# Interface edits in a minibinder designed against cytochrome c

The target is a cytochrome c from Pseudomonadota, with the sequence: MQASLRISVVFCALAAAQIASAQDRSSIGAGAEVYQTHCAACHGERLVNTGSTFDLRRLRADERPRFDKATKEGKGQMPAWGGVLSAEEFDQLWAYVRSKADD

The starting design is a 73-residue minibinder, with the sequence: SLAARVAAAESMSNEEFEELAREVAEFLERRGQPLLARAAEQHYRVFRPPRRDRRRNRRLRRSFRRHFRDRLQ

Predicted structure:
């Protein structure tokens, strides 16, 4: 009886974790498509750096503000994306970059 | 001129704009600017399906004009 109540609480927690994981995978997938369409030619296919641009895999988890500034405002030869991509697409790009990060 | 066509990018059809972006990329490649050439060709692909994304595609052309207008010298 006590085990049944504790199993129910654990099951709800596991279910919440599975939903969050599915959302993360969906965002990573969407981010990969945005990246492939707009970024990969310069930053490398699947984030495998080609040596001529900043290696996005080196961005640390706490560097979202650095990522946002560079992508939204542009930097050097990289165009500004802030007027073109949606806030959701920037979130999806970040999720994709984080999925391959080397930290 | 290529510069004049870039200035008119917002009035182009999607097919005309993608062709312009390819021509700008070829120009930049010949000028020894391959990173800018890749930016022109890859960053400025029209969003699909184009009817649903018409507003974003207009903003894309505007961004393209702003970024490349002064880089074709």

The site on the target combines helical residues (Thr37, His38, Ala41 and Cys42) with loop residues around Thr53 and from Gly76 to Val84. The binder meets it mainly through its third and fourth helices. All structures and binding effects described here come from computation rather than measurement. Each mutant is made from, and compared with, the best design up to that point, called the working design.

## 1. L35Q+H67F+R71I

In the starting binder, Leu35 rests against target Thr53. Binder His67 touches target Pro79 and hydrogen-bonds to the backbone of Gln77, while binder Arg71 bonds to the backbone of target Gly76. In comparison to the working design, the mutant shows a large loss of predicted affinity. No reliable complex emerges, and the loss cannot be assigned to any one edit. None is kept.

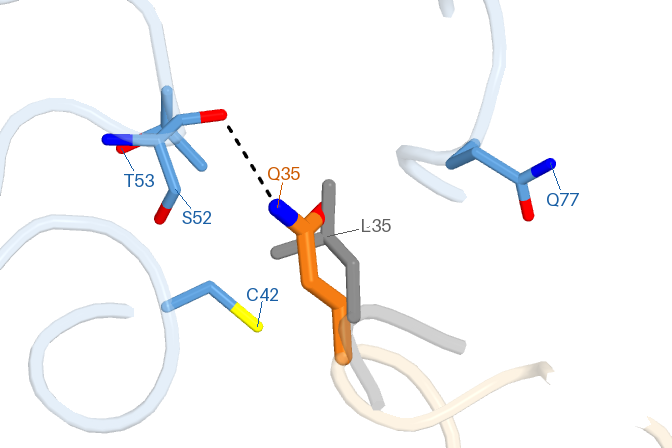
L35Q, with the old side chain in gray, the new one in orange, and target Cys42, Ser52, Thr53 and Gln77 in blue. Here and below, any dashes link polar atoms that lie close in one sampled model; the text follows the consensus of the predictions, so the two can differ.

## 2. L35Q

Here only binder Leu35, on helix 3 against target Thr53, is replaced. L35Q leaves the design a far weaker predicted binder, and it is dropped. The mutant has no dependable placement on the target. Glutamine is similar to leucine in size but ends in a polar amide, which suggests that this contact needs a nonpolar surface.

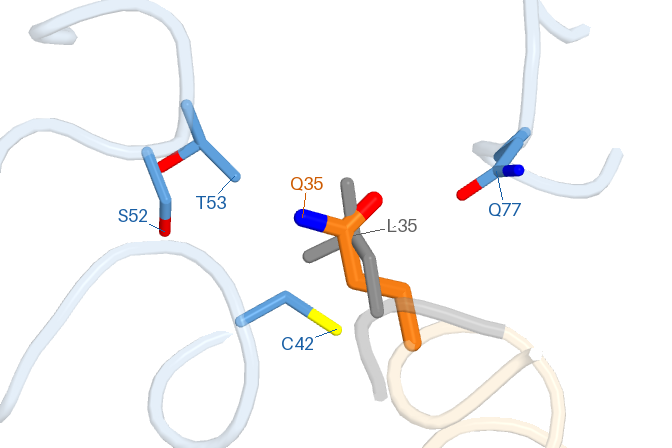
L35Q beside target Cys42, Ser52, Thr53 and Gln77.

## 3. Q42L+F47Q+H67W

Binder Gln42 touches target Ala41, the binder's loop residue Phe47 lies against target His38, Val84 and Leu85, and binder His67 meets target Gln77 and Pro79. With these edits on the binder, predicted binding is up, and the mutant becomes the working design.

Leu42 now sits against target His38 and Trp81, Trp67 covers target Gly74, Met78 and Pro79, and Gln47 makes no lasting contact. The backbone hydrogen bond from binder Leu36 to target Gln77 disappears, as does the salt bridge from binder Arg56 to target Glu89. The new nonpolar packing probably outweighs these losses, although no edit can be credited alone.

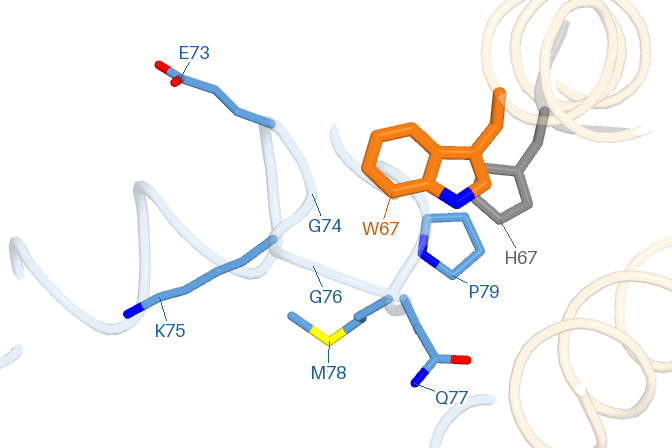
H67W beside the target stretch from Glu73 to Pro79.

## 4. V46S

Binder Val46, on helix 3, lies against target Thr37 and His38. If V46S is introduced, binding is expected to weaken sharply, so valine stays. No credible bound arrangement is found. Serine is smaller and more polar, and it probably cannot replace the packing of valine's methyl groups.

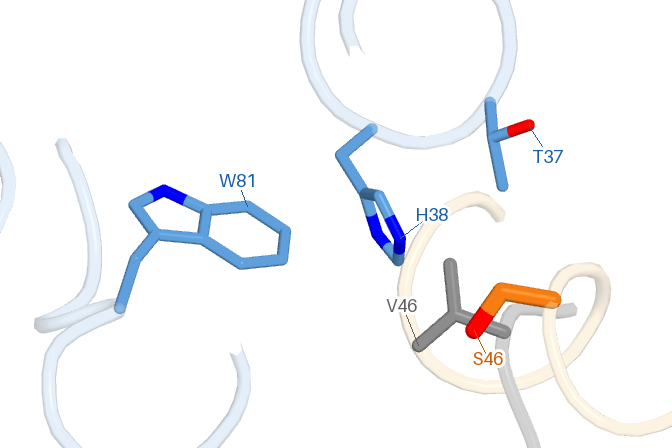
V46S with target Thr37, His38 and Trp81.

## 5. L35T+L42I+R56V

Binder Leu35 touches target Thr53 and Gln77, binder Leu42 touches target His38 and Trp81, and binder Arg56, on helix 4, touches target Val84. Under these edits, predicted binding suffers badly, and the mutant is discarded. Its placement is uncertain. All the new residues are β-branched, a shape that helices generally disfavor, but their separate effects are unknown.

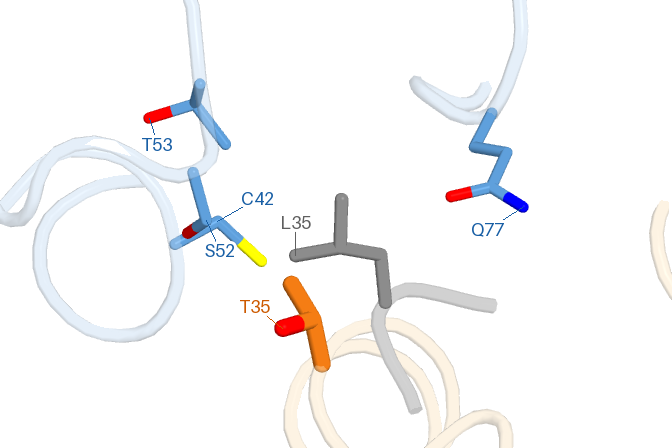
L35T with target Cys42, Ser52, Thr53 and Gln77.

## 6. P50V

Binder Pro50 lies in a loop and has no persistent contact with the target. With P50V in place, predicted binding is far weaker than for the working design, so proline is retained. The complex is poorly defined, and contacts do not explain the loss. Proline's restricted backbone may help set the loop between helices 3 and 4.

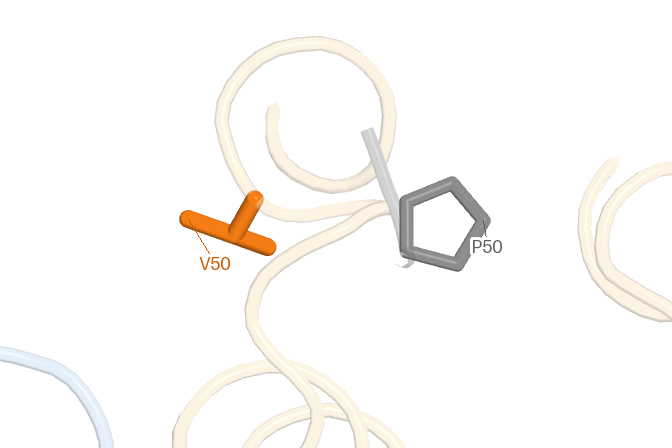
P50V laid onto the working design's pose, with no target residue near enough to draw.

## 7. L35Q

Binder Leu35, which now touches target Gln77 as well as Thr53, again becomes glutamine. In comparison to the working design, this mutant shows a large loss of computed affinity and is set aside. It cannot be placed reliably, so the edits adopted in mutant 3 do not appear to relieve the need for leucine.

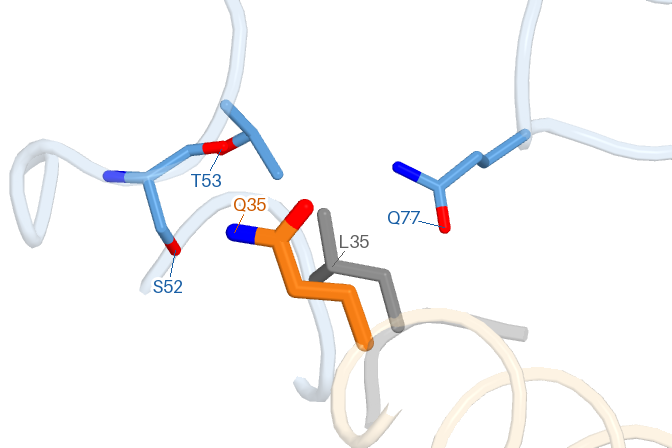
L35Q laid onto the working design's pose, near target Ser52, Thr53 and Gln77.

## 8. R45W

Binder Arg45, on helix 3, only grazes target Ala41. R45W leaves the design a much weaker binder in the prediction, and arginine stays. There is no trustworthy complex to inspect, and so marginal a contact does not explain the result. The rigid bulk of the indole or the loss of charge could be responsible.

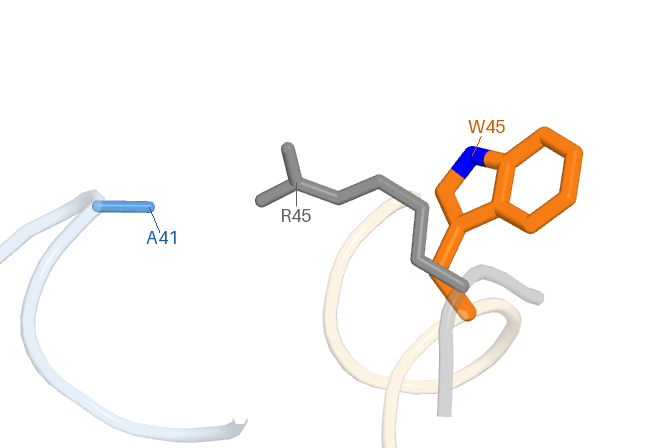
R45W beside target Ala41.

## 9. L36Y+A39F+V46Y

Along binder helix 3, Leu36 touches target Gln77, Ala39 touches target Pro79, and Val46 touches target Thr37 and His38. With aromatic rings at all three positions, modelled binding is far down, and the working design stands. No convincing complex forms. Crowding of a closely fitted helix face is plausible, though no single ring can be blamed.

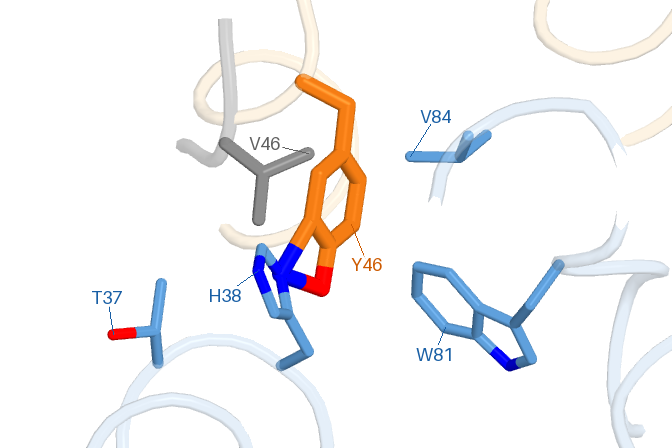
V46Y with target Thr37, His38, Trp81 and Val84.

## 10. A39M

Binder Ala39 presents its methyl group to target Pro79. If A39M is introduced, binding is predicted to weaken greatly, so alanine remains. The mutant finds no well-defined position on the target. The longer side chain probably holds helix 3 away from the surface, as phenylalanine may have done in mutant 9.

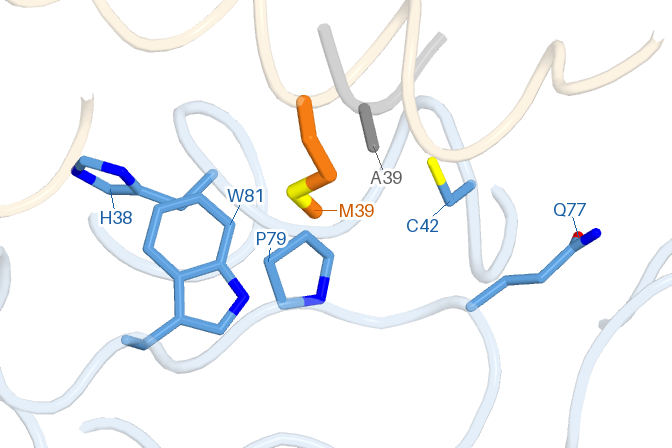
A39M among target His38, Cys42, Gln77, Pro79 and Trp81.

## 11. V46T+R52G+W67H

Binder Val46 contacts target Thr37 and His38, the binder's loop residue Arg52 has no stable partner on the target, and binder Trp67 covers target Gly74, Met78 and Pro79. Under these edits, predicted binding is essentially unaffected, and the working design is unchanged.

Thr46 hydrogen-bonds to target His38 and lies against both it and Trp81. His67 regains its bond to the backbone of target Gln77 and touches that residue and Pro79, while Gly52 stays out of steady contact. Threonine keeps valine's branched shape, which may be why it seems better tolerated than serine, but opposing effects among the edits could also cancel.

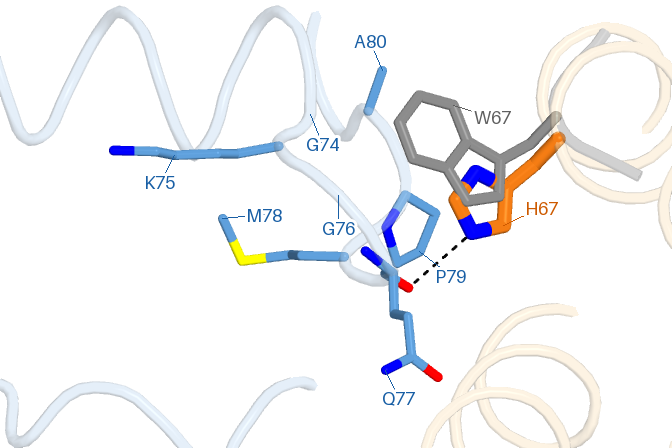
W67H beside the target stretch from Gly74 to Ala80.

## 12. W67F

Binder Trp67, on helix 4, spans target Gly74, Met78 and Pro79. With W67F in place, predicted binding is stronger, and this mutant becomes the working design. Phe67 keeps the contacts with target Met78 and Pro79 and exchanges Gly74 for Gln77. The smaller ring probably fits this loop more closely than the indole. Phe67 also appears in mutant 1, but alongside L35Q, which causes a large predicted loss by itself.

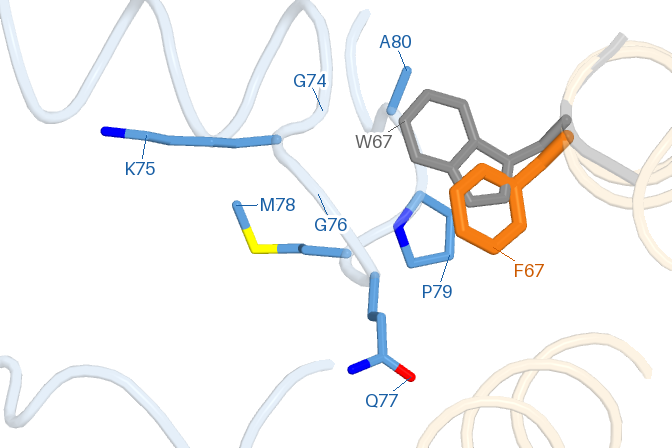
W67F beside the target stretch from Gly74 to Ala80.

## 13. L35Q

Binder Leu35 now sits among target Cys42, Thr53 and Gln77. In comparison to the working design, the binder carrying L35Q shows a steep loss of predicted affinity, and leucine is kept. Again no reliable complex results. The same outcome in three backgrounds strengthens the inference that this patch needs a hydrophobic partner.

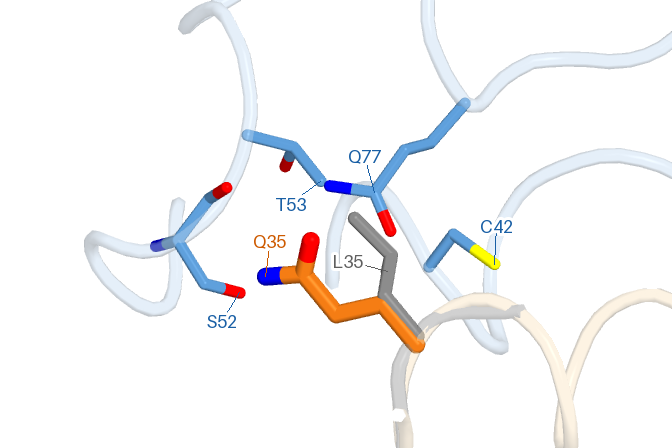
L35Q laid onto the working design's pose, near target Cys42, Ser52, Thr53 and Gln77.

## 14. L42Q

Binder Leu42, which lies against target His38 and Trp81, reverts to the original glutamine. L42Q leaves the design a far weaker predicted binder, with no clear placement, and is not adopted. Leucine probably suits these aromatic rings better than an amide does. The starting design does form a modelled complex with Gln42, perhaps because its Phe47 covers target His38 instead.

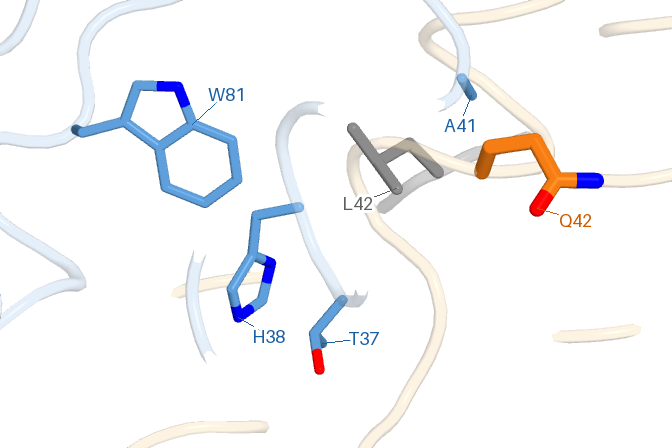
L42Q with target Thr37, His38, Ala41 and Trp81.

## 15. H43M

Binder His43, on helix 3, touches target Pro79 but no longer makes its initial hydrogen bond to target Trp81. With H43M on the binder, computed binding is up, and the mutant becomes the working design. Met43 also touches Pro79, so the contacts alone do not explain the gain. A flexible, nonpolar side chain may fit the proline ring better and cost less to remove from water.

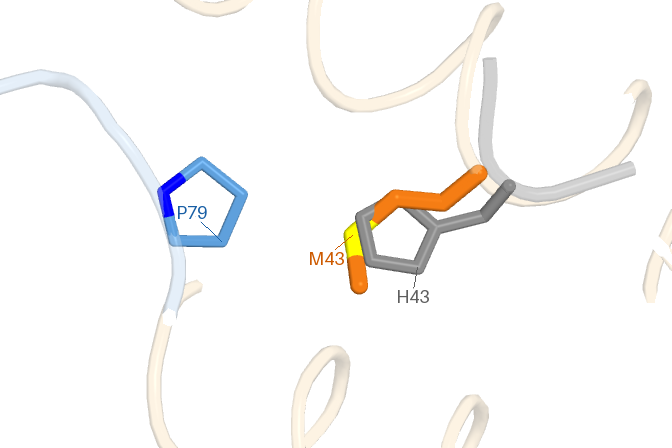
H43M beside target Pro79.

## 16. V46L

Binder Val46 now contacts target Thr37, His38 and Trp81. If V46L is introduced, binding is expected to weaken, though less severely than with serine, and valine is retained. Leu46 reaches the same target residues. Since both side chains are hydrophobic, the difference probably lies in shape, with the shorter, β-branched valine fitting better.

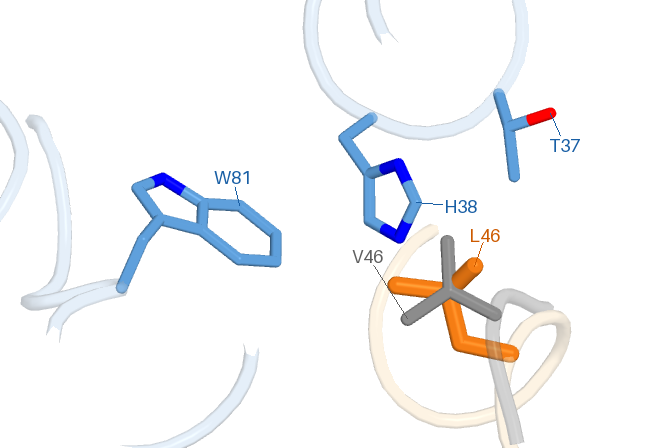
V46L with target Thr37, His38 and Trp81.

## The final design and what the target favors

The best design is mutant 15, which carries Q42L+H43M+F47Q+H67F relative to the start and is predicted to bind far better. Its sequence is: SLAARVAAAESMSNEEFEELAREVAEFLERRGQPLLARAAELMYRVQRPPRRDRRRNRRLRRSFRRFFRDRLQ

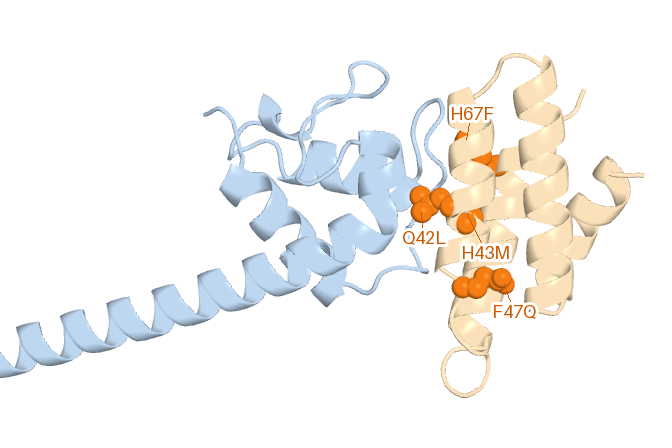
The whole final complex, with the target in pale blue, the binder in pale orange and the side chains that differ from the start as orange spheres.

The predictions favor a closely fitted, nonpolar face on binder helix 3. They call for leucine at position 35 against target Cys42, Thr53 and Gln77, and leucine at 42 against target His38 and Trp81. Target Pro79 is best met by a small alanine at binder position 39 and methionine at 43, while compact valine suits position 46.

On helix 4, they favor phenylalanine over tryptophan at position 67, against target Gln77, Met78 and Pro79. Hydrogen bonds complete the modelled interface: binder Arg56 reaches target His38 and the Val84 backbone, and binder Ser63 and Arg71 reach the target backbone at Ala80 and Gly76, respectively. Their individual contributions are untested.

The predictions disfavor glutamine at binder positions 35 and 42, added bulk at 39, and either serine or a larger side chain at 46. They also argue against tryptophan at 45 and valine at 50, so a position with little or no target contact should not be assumed free to change.